# Tuning a nanobody against S-adenosylmethionine decarboxylase

The target, S-adenosylmethionine decarboxylase from Actinoplanes (possibly one domain of it): MTRRGHQPSDGEFIFGLELVMDIDGCAPDVISDPGALRRYIAGLVEHIKMKPFGETWLHHFGHASAVAAGFTAFQAIETSSIIVHVSEGLDRVHINVFSCMPFDTGLAMDYSETFFGGSDTTFSILAR

The starting nanobody: EVQLVESGGGLVQAGGSLRLSCVASGILVSKSILAWYRQPPGNERDWVATIVKSYLLYADSVKGRFTVSRDNAKNTLYLQMNSLEPEDTATYYCWDYNTDIWGQGTLVTVSS

The site is mostly helical. One target stretch runs from R39 to K49, another from D104 to F115, and the N-terminus lies nearby. Numbering is sequential along each chain and follows no antibody scheme.

Nothing here was measured: the structures and all effects on binding are a model's predictions. Each variant mutates the nanobody and is compared with the reference, the best design so far.

## The CDR loops against the helices

What does Y55F do in CDR2? The tyrosine lies against target D104, G106, L107 and D110, hydrogen bonding to D104 and the L107 backbone. The variant is predicted to bind far worse, and the model cannot place it reliably. Phenylalanine lacks only the hydroxyl, so that group's hydrogen bonding probably matters.

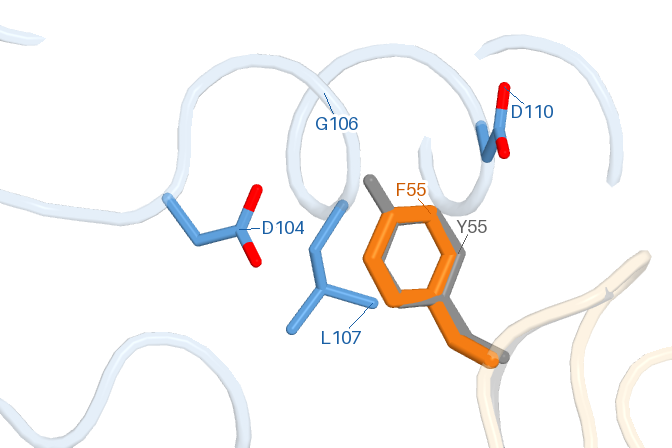
Y55F beside target D104, G106, L107 and D110, with the old side chain gray, the new one orange and target residues blue. Each close-up shows one of several predicted models, with close polar atoms joined by dashes; some don't hold up in repeat predictions, and the text doesn't count them.

How do I33W and Y97W fare together? I33 in CDR1 rests on target Y111, T114 and F115. Y97 in CDR3 meets target G43, H47 and F115, hydrogen bonds to E46 and H47, and bonds to R39 through its backbone. Predicted affinity is much lower, with no dependable pose. The tryptophans may crowd the interface, though either could be responsible.

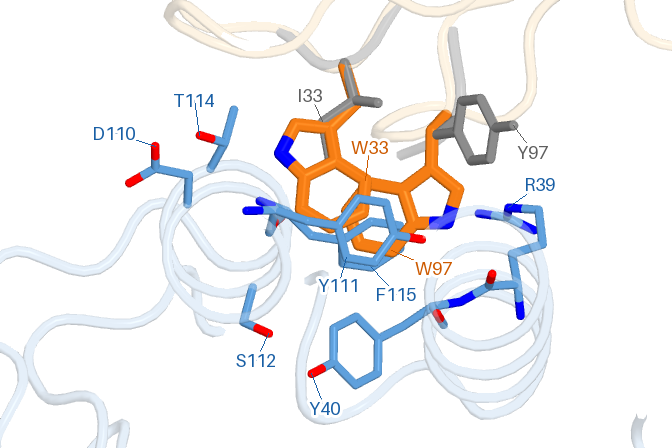
I33W and Y97W overlaid on the reference pose, near target R39, Y111, T114 and F115.

What follows from pairing K53H with D100E? K53 in CDR2 forms salt bridges with target D110 and E113, while D100 in CDR3 forms one with target R39. The pair is predicted to be strongly deleterious, and its placement is uncertain. Histidine is mostly uncharged and glutamate reaches farther than aspartate, so either ionic contact could suffer.

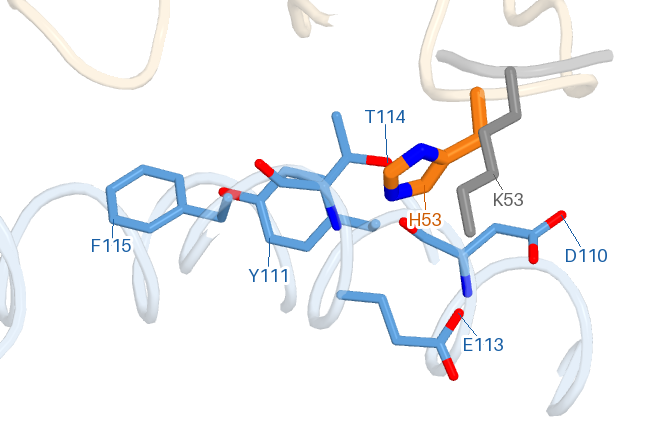
K53H overlaid on the reference pose, near target D110, E113 and T114.

What is the effect of T50V in CDR2? The threonine sits against target H47 and hydrogen bonds to it. This variant is a far poorer predicted binder, without a trustworthy pose. Valine has nearly the same shape but a methyl in place of the hydroxyl, suggesting that H47 needs a polar partner here.

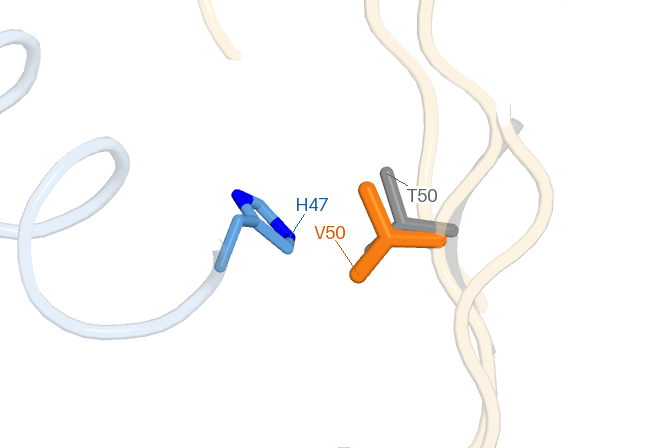
T50V overlaid on the reference pose, beside target H47.

## R39 and the stretch from D104 to F115

How does the interface respond to D100Y? The aspartate lies against target R39 and pairs with its charge. The mutation is predicted to impair binding severely, leaving the complex poorly defined. An aromatic ring can stack on arginine, but that apparently does not replace the salt bridge.

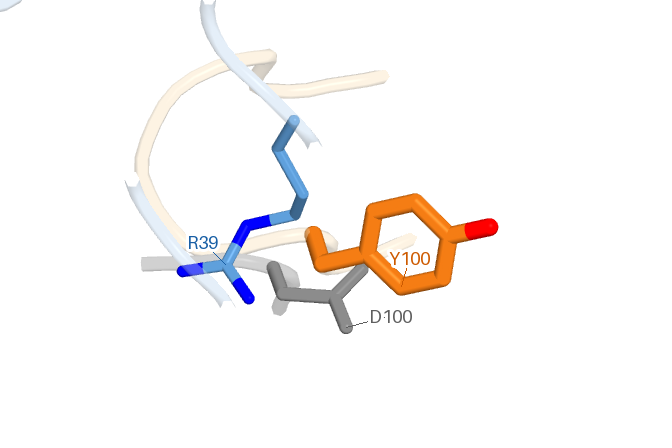
D100Y beside target R39.

What about I33T with V52K? I33 covers target Y111, T114 and F115, and V52 in CDR2 touches T114. The variant is predicted to bind much worse and has no reliable placement. Both mutations make a nonpolar contact more polar, a plausible cost, but their effects cannot be separated.

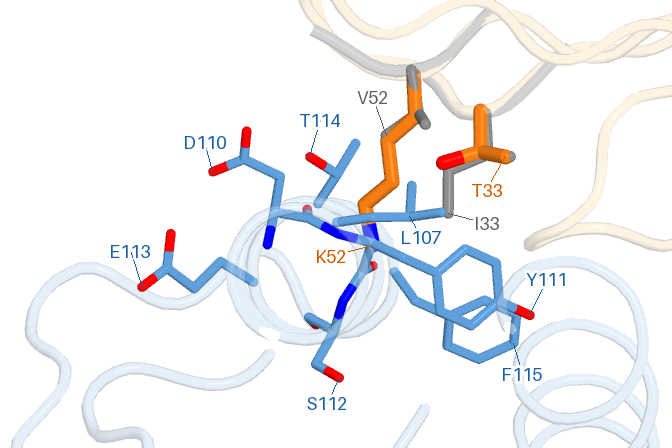
I33T and V52K overlaid on the reference pose, near target D110, Y111, T114 and F115.

Where does Y55L lead? It puts an aliphatic side chain where the tyrosine spans target D104 to D110 and bonds to D104 and the L107 backbone. Predicted affinity falls sharply, and no convincing pose emerges. Leucine could offer hydrophobic contact to L107, but like phenylalanine it cannot make the tyrosine's hydrogen bonds.

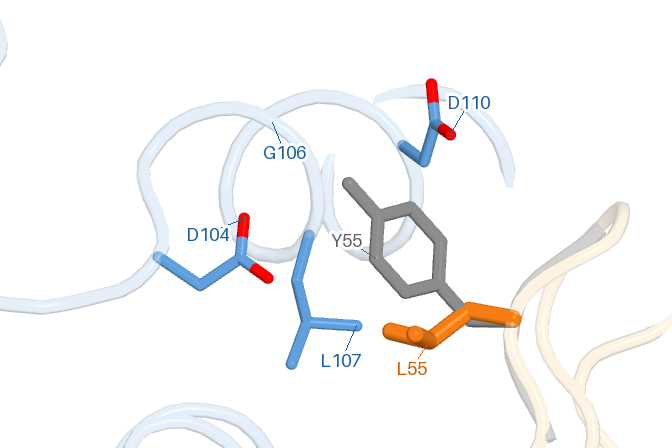
Y55L overlaid on the reference pose, near target D104, G106, L107 and D110.

What happens when V52K is combined with T99Q? V52 leans on target T114, and T99 in CDR3 only grazes target R39. The combination is predicted to be highly deleterious, with an unresolved pose. Both variants containing V52K fare badly, which casts suspicion on a long, charged side chain there, although neither isolates it.

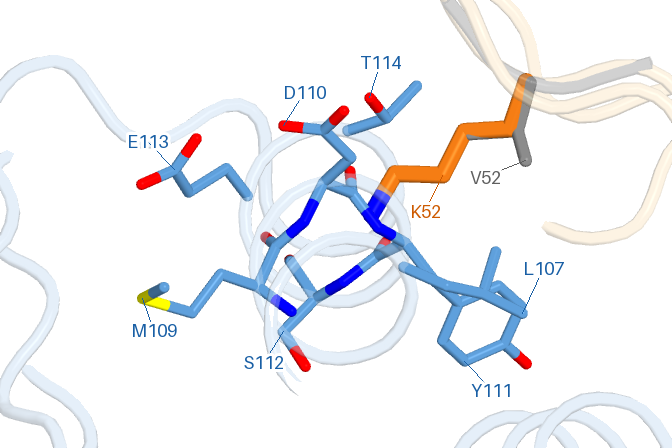
V52K overlaid on the reference pose, near target L107, D110, Y111 and T114.

How does Y55T compare? It exchanges the ring lying along target G106, L107 and D110, and its hydroxyl near D104, for a short polar side chain. This is a much poorer predicted binder, and its position on the target is unclear. Threonine's hydroxyl probably cannot reach the same partners. The three replacements together suggest that both ring and hydroxyl are needed.

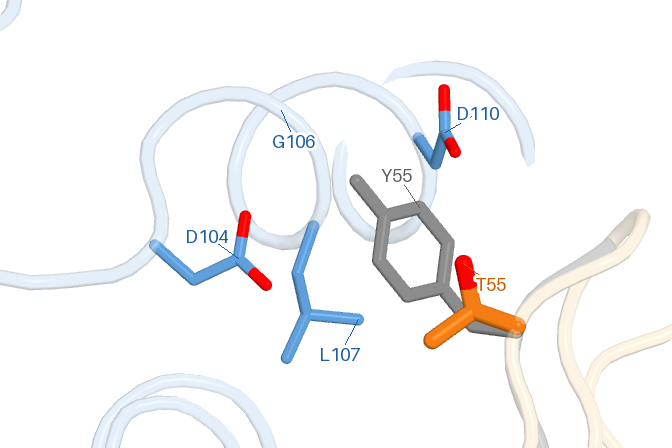
Y55T beside target D104, G106, L107 and D110.

What does D100E do alone? It lengthens the acid paired with target R39 by one methylene. The variant is predicted to bind far worse, again without a dependable pose. The charge is unchanged, so reach or loop geometry likely matters too. This mutation could account for the earlier paired result, leaving the effect of K53H unknown.

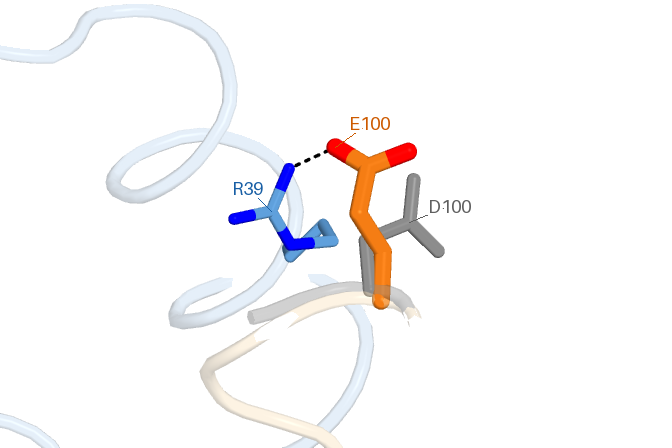
D100E beside target R39.

## The F115 patch, H47 and the charged rim

What comes of I33L, which rearranges the branching of the side chain on target Y111, T114 and F115? It is predicted to be neutral, and the reference keeps I33. Leucine touches the same residues, while the binder's V52 trades target T114 for L107, D110 and Y111. The patch seems to accept either aliphatic shape at this size.

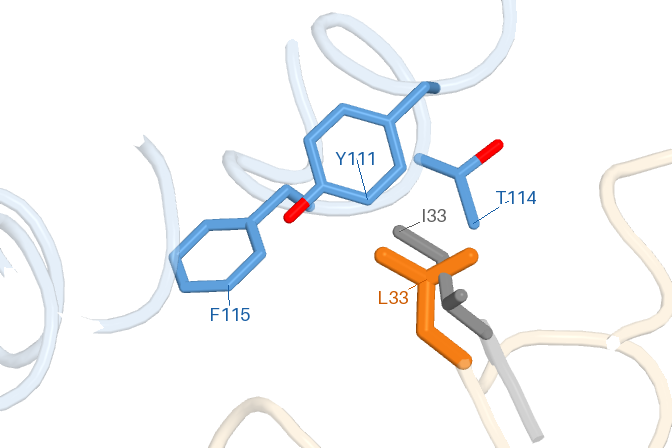
I33L beside target Y111, T114 and F115.

And L57I in CDR2, where leucine contacts target H47 and L107? It is predicted to improve binding and joins the reference. Isoleucine keeps those neighbors, and the differences appear elsewhere. Binder Y37 gains a hydrogen bond to target E46. Target K49 gains a hydrogen bond from the binder's Y58 backbone and a salt bridge with its D60, and no longer sits near the like charge of binder K63. The new branching may let this edge settle more favorably.

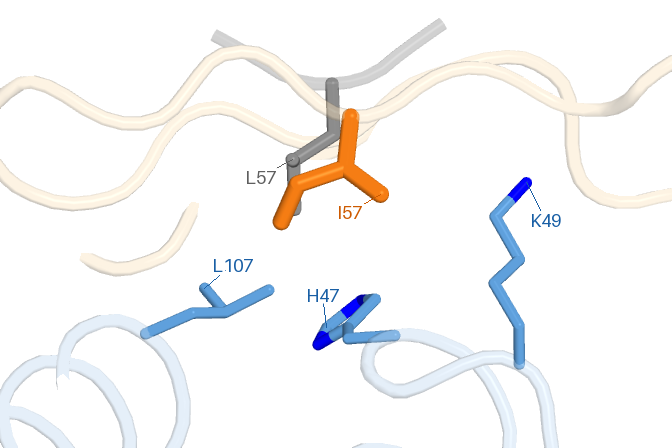
L57I among target H47, K49 and L107.

What is the result of K53V? The lysine lies against target D110 and forms salt bridges with it and E113. Predicted affinity is far lower, and the model finds no reliable arrangement. Short, uncharged valine cannot pair with these acids, which points to a need for positive charge here.

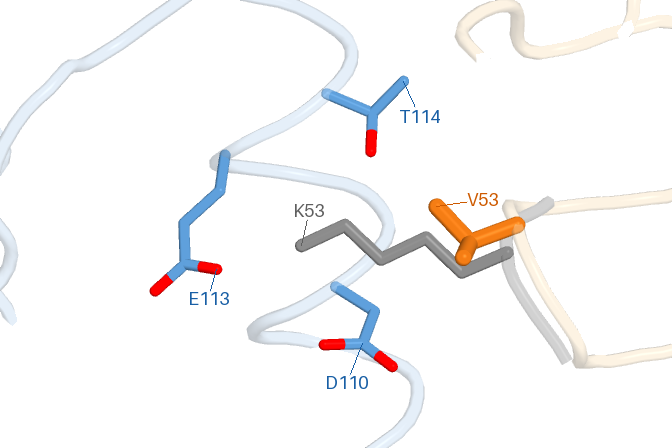
K53V overlaid on the reference pose, near target D110, E113 and T114.

How does A59R fare in CDR2, where alanine just brushes target K49? The variant is predicted to bind worse and is not kept. Arginine makes equally little contact. Repulsion from K49 is conceivable, but the contacts do not explain the loss.

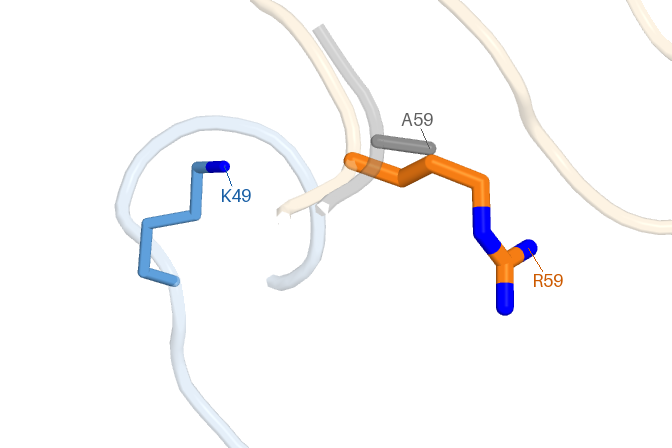
A59R beside target K49.

## CDR3 and the charged ends of the site

What does Y97L change? In the current reference, the tyrosine hydrogen bonds to target E46 and H47, touches H47, Y111 and F115, and bonds to R39 through its backbone. The variant is a better predicted binder and becomes the reference. Leucine retains the backbone bond and nestles against target R39, Y111 and F115. The tyrosine's side-chain hydrogen bonds disappear, as does the bond from binder N98 to the target's F115 backbone. A compact nonpolar fit seems to count for more here, consistent with the poor showing of the variant containing Y97W.

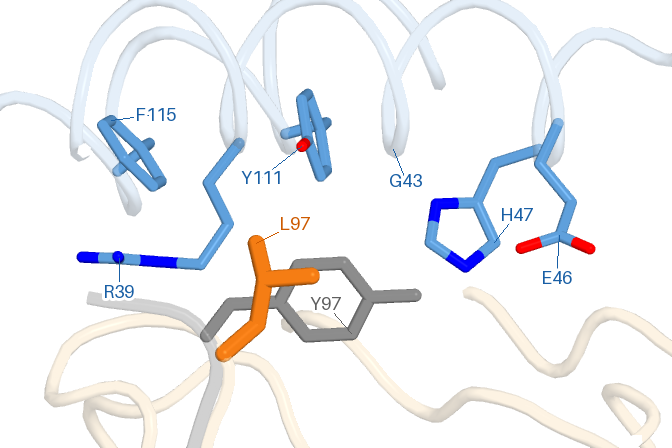
Y97L among target R39, E46, H47, Y111 and F115.

How do S32R and K53R act together? S32 in CDR1 skims target T114. K53 forms salt bridges with target D110 and E113, close to the like charge of R3. The pair is predicted to be beneficial, and both mutations are carried forward. R32 remains peripheral. R53 keeps the salt bridges, still near R3, and adds close contact with E113 and a hydrogen bond to T114. Arginine's broad charged tip at 53 is a plausible explanation, but neither mutation is tested alone.

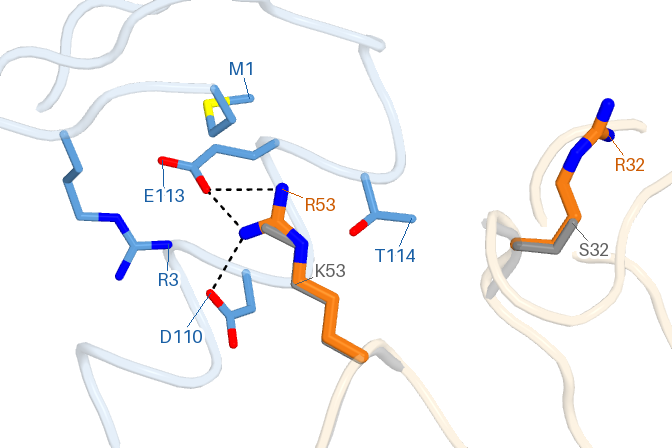
S32R and K53R near target R3, D110, E113 and T114.

What happens with D100I, which puts a branched nonpolar residue in place of the acid paired with target R39? Predicted affinity is much lower, so D100 stays. Isoleucine still touches R39 but cannot form the salt bridge. Binder N98 gains contact with target F115, including a hydrogen bond to its backbone, while binder Y37 loses its bond to target E46, and binder W47 and D60 lose their hold on target K49. Losing the charge pair may unsettle the wider interface.

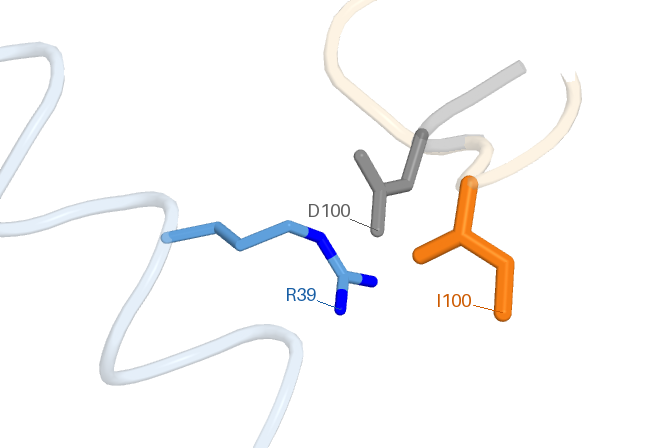
D100I beside target R39.

## What this target wants

The best design carries S32R, K53R, L57I and Y97L, and is predicted to bind far better than the start, with a confidently modelled interface.

Its sequence: EVQLVESGGGLVQAGGSLRLSCVASGILVSKRILAWYRQPPGNERDWVATIVRSYLIYADSVKGRFTVSRDNAKNTLYLQMNSLEPEDTATYYCWDLNTDIWGQGTLVTVSS

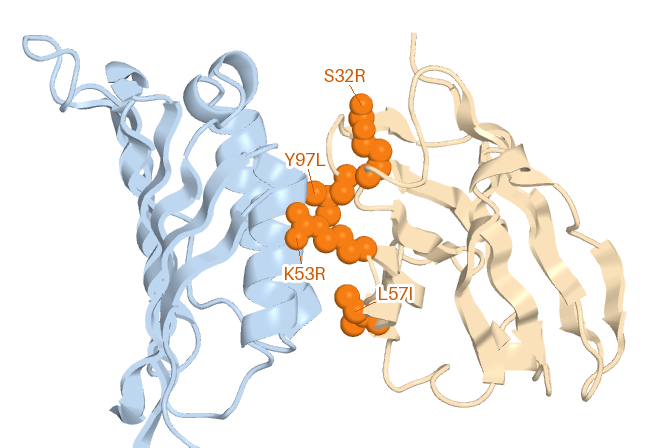
The final complex, with the target pale blue, the binder pale orange and side chains that differ from the start as orange spheres.

The predictions favor complementary charges at the edges of the site. Target R39 wants aspartate at binder position 100, where even glutamate fares badly. Target D110 and E113 want a long cation at 53, with arginine in the best design alongside R32. They also favor precisely placed hydroxyls: Y55 for target D104 and the L107 backbone, and T50 for target H47.

Between these anchors, medium-sized aliphatic side chains do well. Isoleucine or leucine at 33 and leucine at 97 cover target Y111 and F115, while isoleucine at 57 meets H47 and L107. Binder Y37, W47, Y58 and D60 hold the target's E46 to K49 edge in the model, though they are never mutated.

The predictions argue against removing those hydroxyls or charges and against arginine at 59. On the weaker evidence of paired mutations, they also discourage lysine at 52, threonine at 33 and tryptophan at 33 or 97.